# Reviewing a minibinder against a DjlA N-terminal domain protein

The target was a co-chaperone DjlA N-terminal domain-containing protein from Bacteroidales.

Target sequence: MDFLEQFVTLTVATVKADREMSQKEIDTIVLLAEGLKLDTETVAKAIKTKMYQHDSAEAIARSVAAENKLVIMQACILVALADNKLKMQEVEFLNKINAALGLPQAAFVLAIASVCQNNPQIEIEGNVTNSDKKD

Starting binder sequence: MSLEEYLKKYFGSGIIKPDEEIGKDPEVEEDFLKVLNKDVENAKKNIRQFKALLEEYKDDPEFKDLVPPIEFAIKIYERVVAEN

The predicted pose of the binder on its target:
């Protein structure tokens, strides 16, 4: 599995983690792919495929080459924050991906802490299921 | 905006050390505080938000290892409030 497929699989898995997809999350994947100089038409087609495909996100994260681990983790975090909301289901998913990438857990938490302080529009939401969303 | 600039906007330009050094070296704490935005009202909001995360995970066997770095982040935010 090449880097493009790893990137799309993991960022789409992040979109699926809270069972609430948004176009902002998809647009963010494409924006990041463009910045990584990936072929955006190939990325767009791969997003459609991975949206309905079930992959082991943790197994794929374990296979990411060392030089790509940080950018993959950062991309997943930014995709989760695309709508300026960080849900606890996304925190829990991102924690598992960070661990599977072999990155320190404190680095993940402090990355979130920095992002929230540097971007006051971001809100951390409680543990809300899609069927029980009350606010 | 370049990818590097985009990532720096969200994650900052600071160096975050591995978790085994958090709390053992006071310069790690000072370095992290130095690179954070110093908005006091946002720090107060983030104290509230991170305390809610702490309550969610403190008794969860799967996620309780998040607790020490969450507590560290709260301490840093409290210093932003106290010192600015």
């Amino acid at each position: 599995m090449d880097f493009l497929e790893q990137f799309v699989t993991l960022t789409v898995a992040t979109v699926k983690a809270d069972r609430e997809m948004s176009q902002k999350e998809i647009d963010t994947i494409v924006l990041l792919a463009e910045g990584l100089k990936l072929d955006t038409e190939t990325v767009a087609k791969a997003i459609k495929t991975k949206m309905y495909q079930h992959d082991s996100a943790e197994a794929i994260a374990r296979s990411v080459a060392a030089e790509n681990k940080l950018v993959i983790m950062q991309a997943c975090i930014l995709v989760a924050l695309a709508d300026n909301k960080l849900k606890m289901q996304e925190v829990e998913f991102l924690n598992k991906i960070n661990a599977a990438l072999g990155l320190p857990q404190a680095a993940f938490v402090l990355a979130i802490a920095s992002v929230c302080q540097n971007n006051p529009q971001i809100e951390i939401e409680g543990n809300v299921t899609n069927s029980d969303k009350k606010d | 905006m370049s990818l590097e600039e985009y990532l720096k906007k969200y994650f900052g330009s600071g160096i975050i050390k591995p978790d085994e050094e958090i709390g053992k070296d006071p310069e790690v704490e000072e370095d992290f505080l130095k690179v954070l935005n110093k908005d006091v009202e946002n720090a107060k909001k983030n104290i509230r938000q991170f305390k809610a995360l702490l309550e969610e995970y403190k008794d969860d066997p799967e996620f309780k290892d998040l607790v020490p770095p969450i507590e560290f982040a709260i301490k840093i935010y409290e210093r932003v409030v106290a010192e600015n």

Every structure and binding effect described here was predicted by computation, not measured.

## The binder's helices 4 and 5 and nearby loops

The first mutant was L36N+L66I+I70R. Binder Leu36 had rested on target Ser114 and Gln117, Leu66 on target Asn95 and Phe108, and Ile70 had grazed target Val109. It ranked far worse than the starting design, and no reliable complex emerged. Replacing two hydrophobic side chains with polar ones may have disrupted packing, but no single mutation could be blamed.

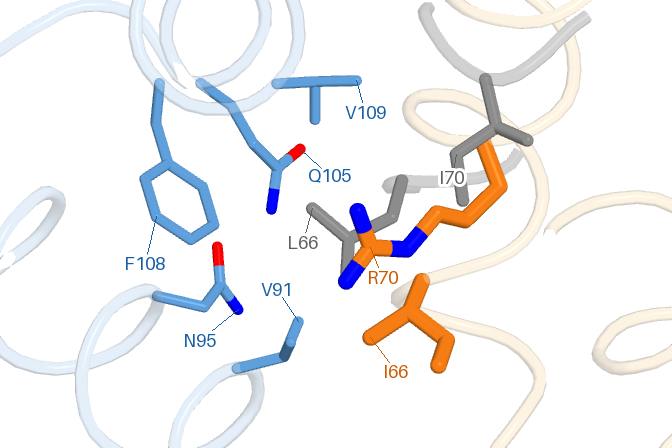
L66I and I70R overlaid on the parent pose near target Asn95, Phe108 and Val109, with old side chains gray, new ones orange and target residues blue. These views use one predicted model apiece and draw its polar contacts as dashes; the description keeps to bonds found in a majority of the models.

L7F+L66F enlarged two binder leucines, one against target Gln74 and the other against target Asn95 and Phe108. Predicted binding was essentially unchanged. Phe7 additionally reached target Val71 and Leu78, and Phe66 reached target Gln105 and Val109, while binder Tyr57 lost target Val91. The rings seemed to fit without offering any net benefit.

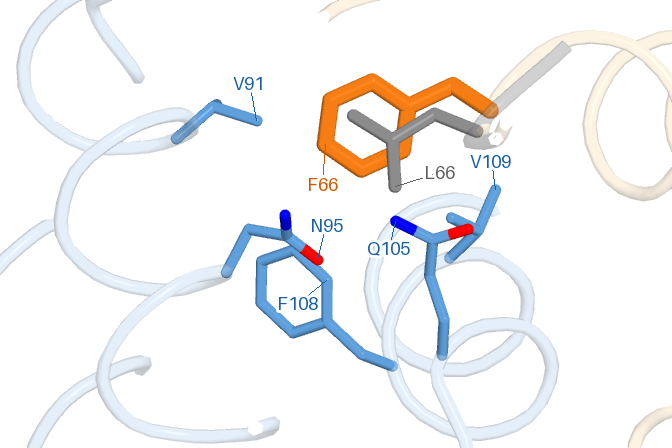
L66F beside target Asn95, Gln105, Phe108 and Val109.

In L53F+E56V, both helix 4 residues had lain against target Met88, with Leu53 also touching target Ile124. The ranking held steady. Both replacements kept Met88, and Phe53 traded target Ile124 for Val91, so one hydrophobic contact may simply have substituted for another.

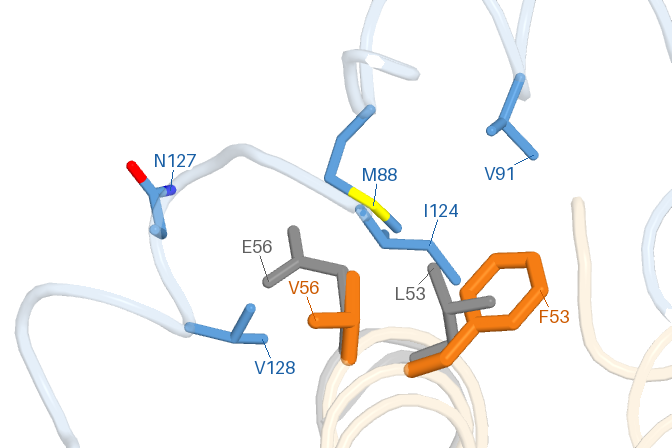
L53F and E56V near target Met88, Val91 and Ile124.

Y57L+L66K replaced the binder tyrosine covering target Val91 and Glu92, along with the leucine on target Asn95 and Phe108. This mutant was a poorer predicted binder. Lys66 hydrogen-bonded to target Asn95 and lay along Gln105, Phe108 and Val109, but Leu57 only brushed target Met88. Other helix 4 contacts with target Met88, Ile112 and Ile124 disappeared, suggesting that the new bond did not repay the looser packing.

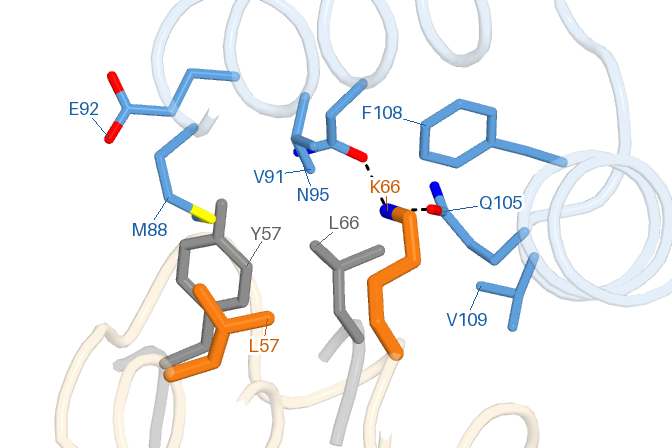
Y57L and L66K among target Met88, Val91, Glu92, Asn95 and Phe108.

D39L+L66Q paired a change to that same leucine with one at binder Asp39, whose backbone hydrogen-bonded to target Gln117. Predicted binding was much weaker, and the binder could not be placed with confidence. Aspartate often stabilizes the turn into a helix, so leucine may have unsettled this loop, although the polar Gln66 could also have been responsible.

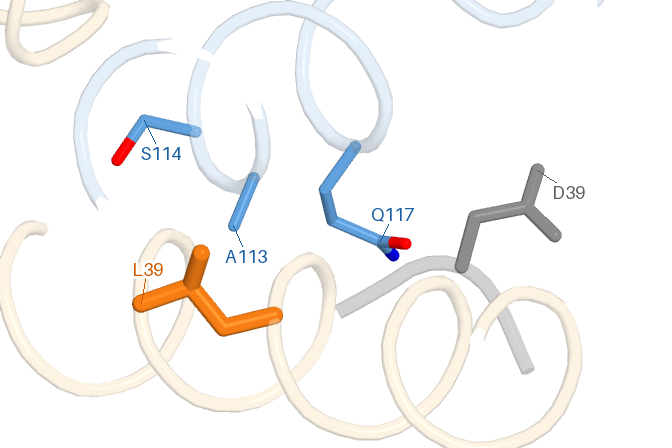
D39L overlaid on the parent pose near target Ala113, Ser114 and Gln117.

N46Y+Q49E+Y77L altered three hydrogen-bonding binder residues. Asn46 had bonded to target Gln117 and the Cys116 backbone, Gln49 to the target Ile124 backbone, and Tyr77 to the target Ala113 backbone. The mutant ranked far worse. With no dependable structure, the cause was uncertain, but a bulky tyrosine seemed unlikely to reproduce the close bonds of Asn46.

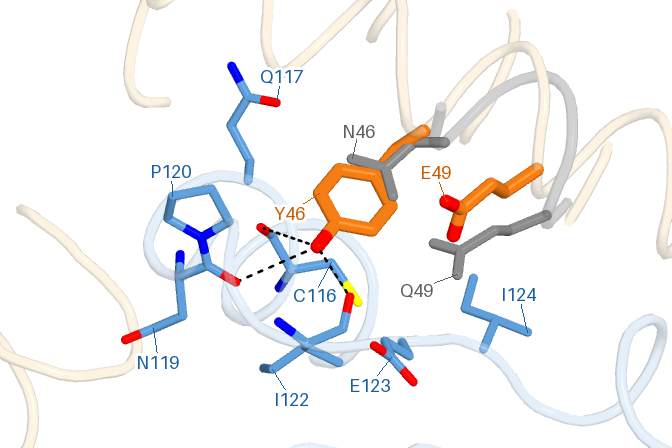
N46Y and Q49E near target Cys116, Gln117, Ile122 and Ile124.

For N42S+A52E, binder Asn42 had bonded to the backbone of target Cys116 and Gln117 and leaned on Pro120, whereas Ala52 had no consistent partner. The mutations made little difference to predicted binding. Ser42 bonded to both the backbone and side chain of target Gln117, and Glu52 stayed clear of the target. A smaller polar residue appeared adequate at position 42.

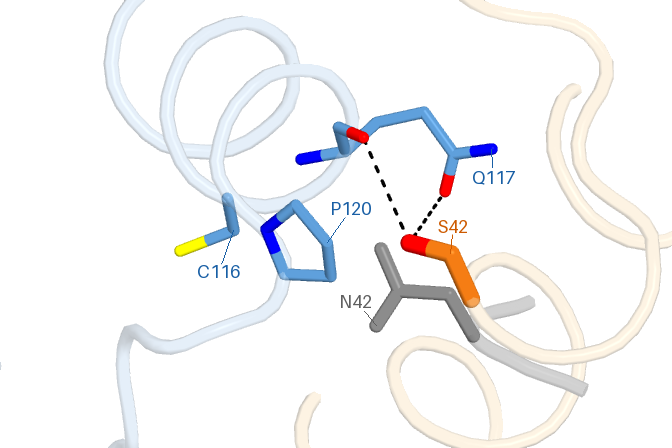
N42S beside target Cys116, Gln117 and Pro120.

## The binder's helix 1 and the flanks of the interface

Y10F+N42A+F63A changed binder Tyr10, which lay on target Leu78, Val115 and Asn119, the hydrogen-bonding Asn42, and Phe63, which lay on target Glu92. It ranked about level with the parent sequence. Phe10 kept its packing and added backbone hydrogen bonds to target Asn118 and Asn119, while Ala42 made only glancing contact and Ala63 none that lasted. Either Asn42 and Phe63 contributed little, or gains elsewhere masked their loss.

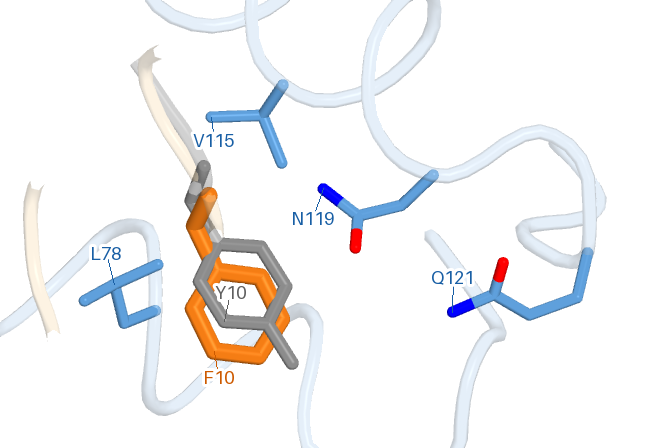
Y10F against target Leu78, Val115 and Asn119.

P18W+F63Y involved two binder loop residues: Pro18, which skimmed target Pro104, and Phe63 on target Glu92. Predicted binding was neither stronger nor weaker. Trp18 spread across target Leu70, Met73, Leu103, Ala107 and Ala111, and Tyr63 stayed on Glu92. The contacts did not explain why so much new hydrophobic packing brought no gain. None of the mutations so far was kept.

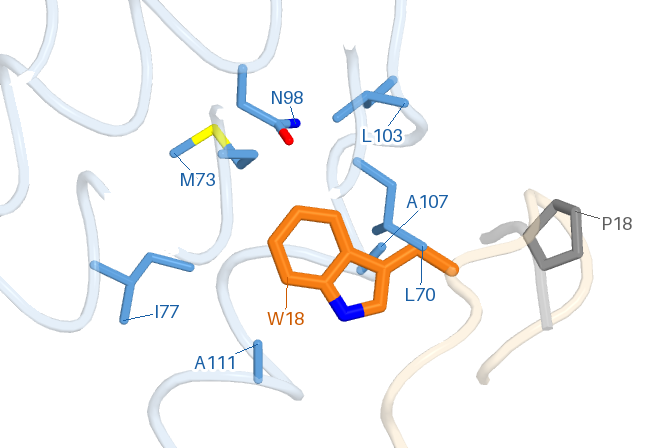
P18W near target Leu70, Met73, Leu103, Ala107 and Ala111, with the old binder overlaid on the new pose.

Q49L+D65G+Y77F came next. Binder Gln49 and Tyr77 had bonded to the backbone of target Ile124 and Ala113, respectively, and Asp65 had lightly touched target Gln105. The mutant ranked better and became the parent sequence. Leu49 nestled against target Leu86 and Ile124, Phe77 remained on target Ala113 and Gln117, and Gly65 still only grazed Gln105.

The binder also shifted, moving helix 1 off target Leu31, Leu32 and Leu36 and onto Leu110, Ala111 and Ser114. Leucine plausibly suited its nonpolar neighbours better than glutamine had, but the gain belonged to the three mutations together.

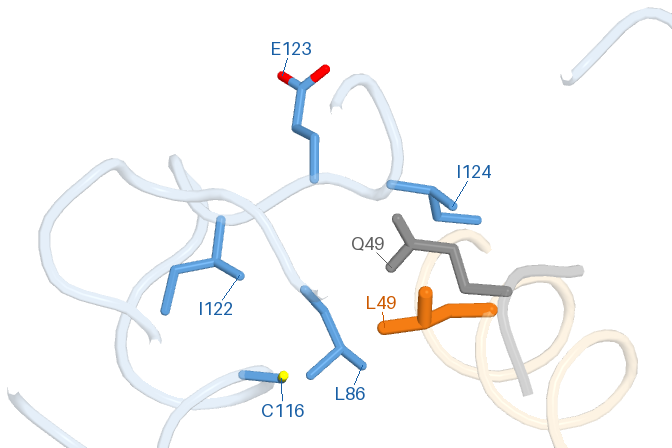
Q49L among target Leu86, Ile122, Glu123 and Ile124.

K38R+L66Y changed binder Lys38, at the fringe of target Gln117, and Leu66, now on target Gln105 and Phe108. Predicted binding weakened. Arg38 remained peripheral, while Tyr66 hydrogen-bonded to target Asn95 but left Phe108. Helix 1 swung back toward target Gly35, Leu36 and Leu78, and giving up its new seat may have been the cost.

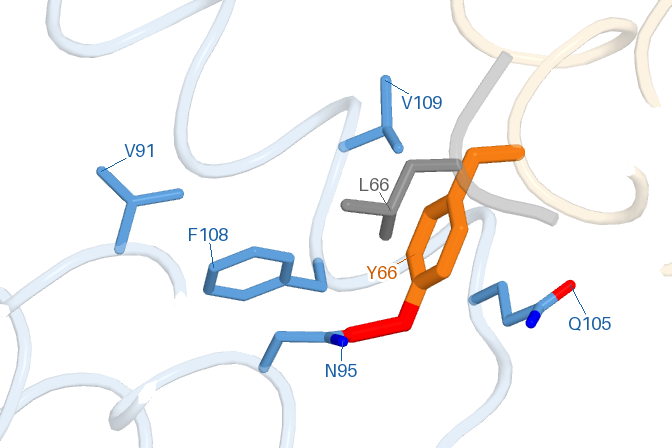
L66Y near target Asn95, Gln105, Phe108 and Val109.

In F11K+A43L+L49F, binder Phe11 had covered target Pro104, Ala106, Ala107 and Leu110. Ala43 had made a backbone hydrogen bond to target Gln117, and Leu49 had sat on target Leu86 and Ile124. The result was a far poorer predicted binder. Leu43 and Phe49 kept their contacts and added packing, but Lys11 found no stable partner, and helix 1 lost target Leu110, Ala111 and Ser114 as the binder moved. Putting a charge in place of the ring on that nonpolar patch was the likeliest cause.

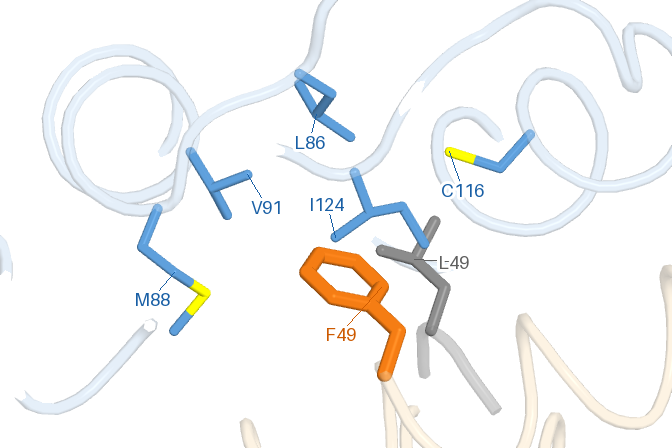
L49F beside target Leu86, Met88 and Ile124.

Y6F+F63Y removed a hydroxyl from the binder ring on target Leu110 and added one to the ring on target Glu92 and Asn95. Predicted binding was stronger, and both mutations entered the parent sequence. Phe6 stayed on Leu110, and Tyr63 kept only Glu92. Elsewhere, binder Asp19 reached target Pro104, and binder Asn37 bonded to target Asn118. Each ring arguably matched its partner's polarity better, though F63Y had brought no gain alongside P18W.

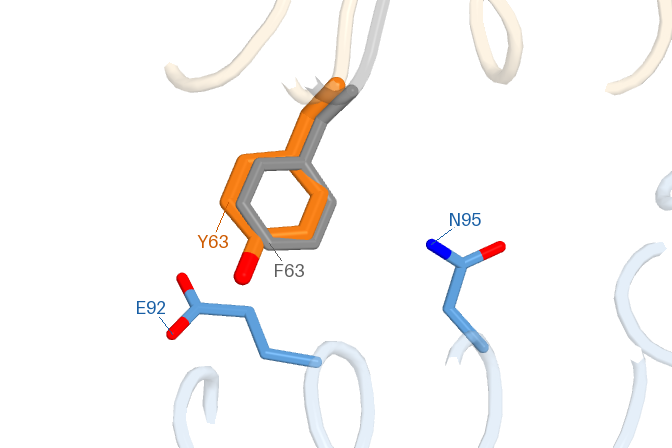
F63Y beside target Glu92 and Asn95.

L3Y+E56M replaced binder Leu3, seated on target Ala111 and Ser114, and Glu56, which lay on target Met88. The mutant ranked far below the parent sequence. Met56 retained Met88, but Tyr3 merely skimmed target Gln74, Leu78 and Ser114, and binder Tyr57 lost its hold on target Glu92. Tyrosine may have been too large for the leucine's site, although Met56 could have disturbed its neighbour.

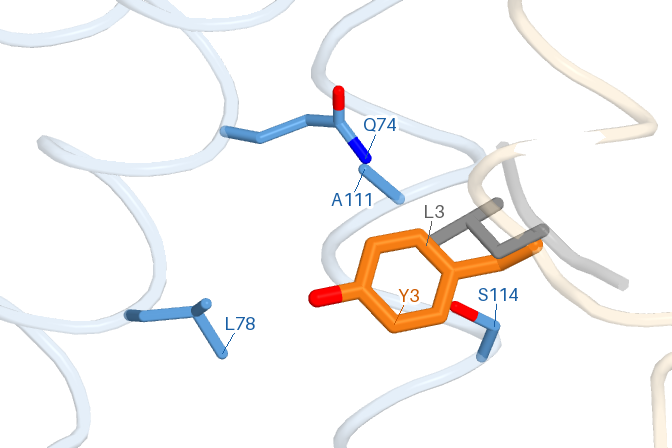
L3Y near target Gln74, Leu78, Ala111 and Ser114.

## Around the target's Gln117 and the helix 4 face

A43D+N46D placed two acids where binder Ala43 had bonded through its backbone to target Gln117, and Asn46 to Gln117 and the target Cys116 backbone. Predicted binding fell sharply. Both aspartates bonded to Gln117, but the bond to Cys116 vanished, as did bonds from binder Asn37 and Asp39 to Gln117. Like the earlier tyrosine, aspartate lacks the amide donor of Asn46, and two closely spaced negative charges were probably also costly to bury.

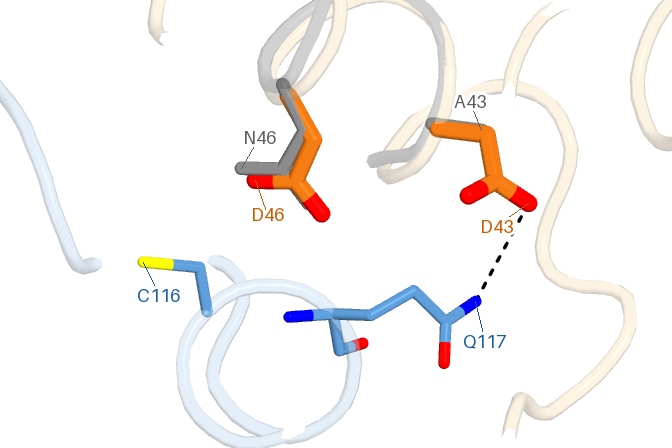
A43D and N46D beside target Cys116 and Gln117.

A52S+G65D changed binder Ala52, now resting on target Val128, and restored aspartate where Gly65 grazed target Gln105. It ranked worse. Ser52 largely withdrew from Val128, Asp65 made a backbone hydrogen bond to Gln105, and binder Asn37 lost bonds to target Gln117 and Asn118. Serine may have suited the nonpolar valine less well, but its effect could not be separated from that of restoring Asp65.

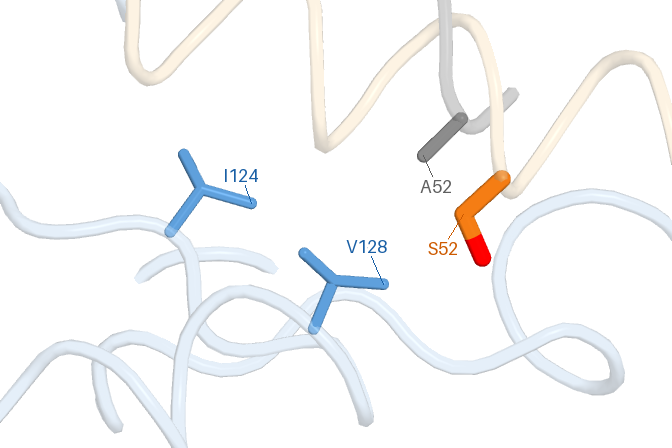
A52S near target Ile124 and Val128.

N37G+E56K removed the side chain of binder Asn37, which was hydrogen-bonded to target Gln117 and Asn118, and reversed the charge of Glu56 on target Met88. This was a better predicted binder, and both mutations were kept. Gly37 had no lasting target contact, and Lys56 stayed on Met88. Binder Leu36 gained a backbone bond to target Gln117, Asn42 settled against that residue, and Lys45 bonded to the target Asn119 backbone. Glycine may have let the loop relax, while lysine may have suited the acidic surroundings of target Glu92.

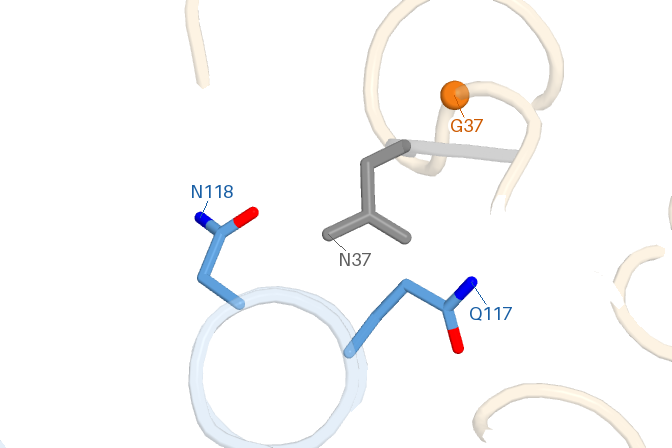
N37G beside target Gln117 and Asn118.

## The whole interface

The best design carried Y6F+N37G+Q49L+E56K+F63Y+D65G+Y77F. It ranked far better than the start, with a confidently predicted interface.

Final binder sequence: MSLEEFLKKYFGSGIIKPDEEIGKDPEVEEDFLKVLGKDVENAKKNIRLFKALLEKYKDDPEYKGLVPPIEFAIKIFERVVAEN

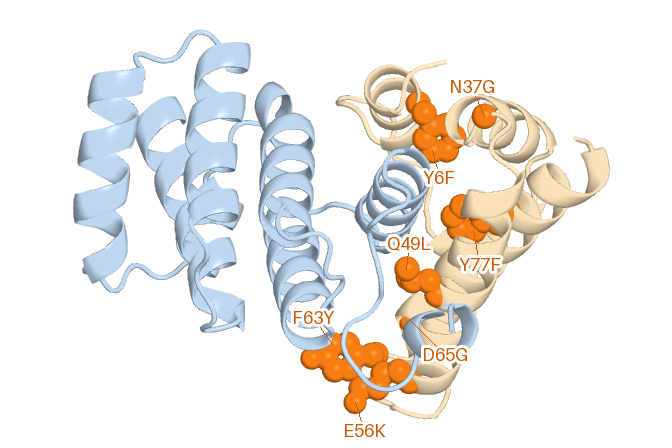
The final complex, with the target pale blue, the binder pale orange and side chains that differ from the start as orange spheres.

The predictions favored hydrophobic cover for the target stretch from Pro104 to Ser114, supplied by binder Leu3, Phe6, Phe11, Phe32, Phe50, Phe72 and Phe77. A second nonpolar patch, target Leu86, Met88 and Ile124, suited leucines at binder positions 49 and 53. Binder Tyr57 and Tyr63 lay against target Glu92, with Lys56 nearby. Leu66 covered target Phe108, and only phenylalanine replaced it in a mutant that held its rank.

Around target Cys116 and Gln117, the predictions favored a neutral amide at binder position 46, a small residue at 43, and backbone hydrogen bonds from positions 36, 39 and 43. Position 42 was forgiving, and the best design had glycine at 37 and 65.

The changes to avoid, each seen only in combination, were a charge at position 11, tyrosine at 3 or 46, acids at 43 and 46, leucine at 39 or 57, and polar residues at 36, 66 or 70. Extra contacts alone did not reliably strengthen predicted binding, whereas the improved mutants made modest changes that left the main hydrophobic cover and Asn46 in place.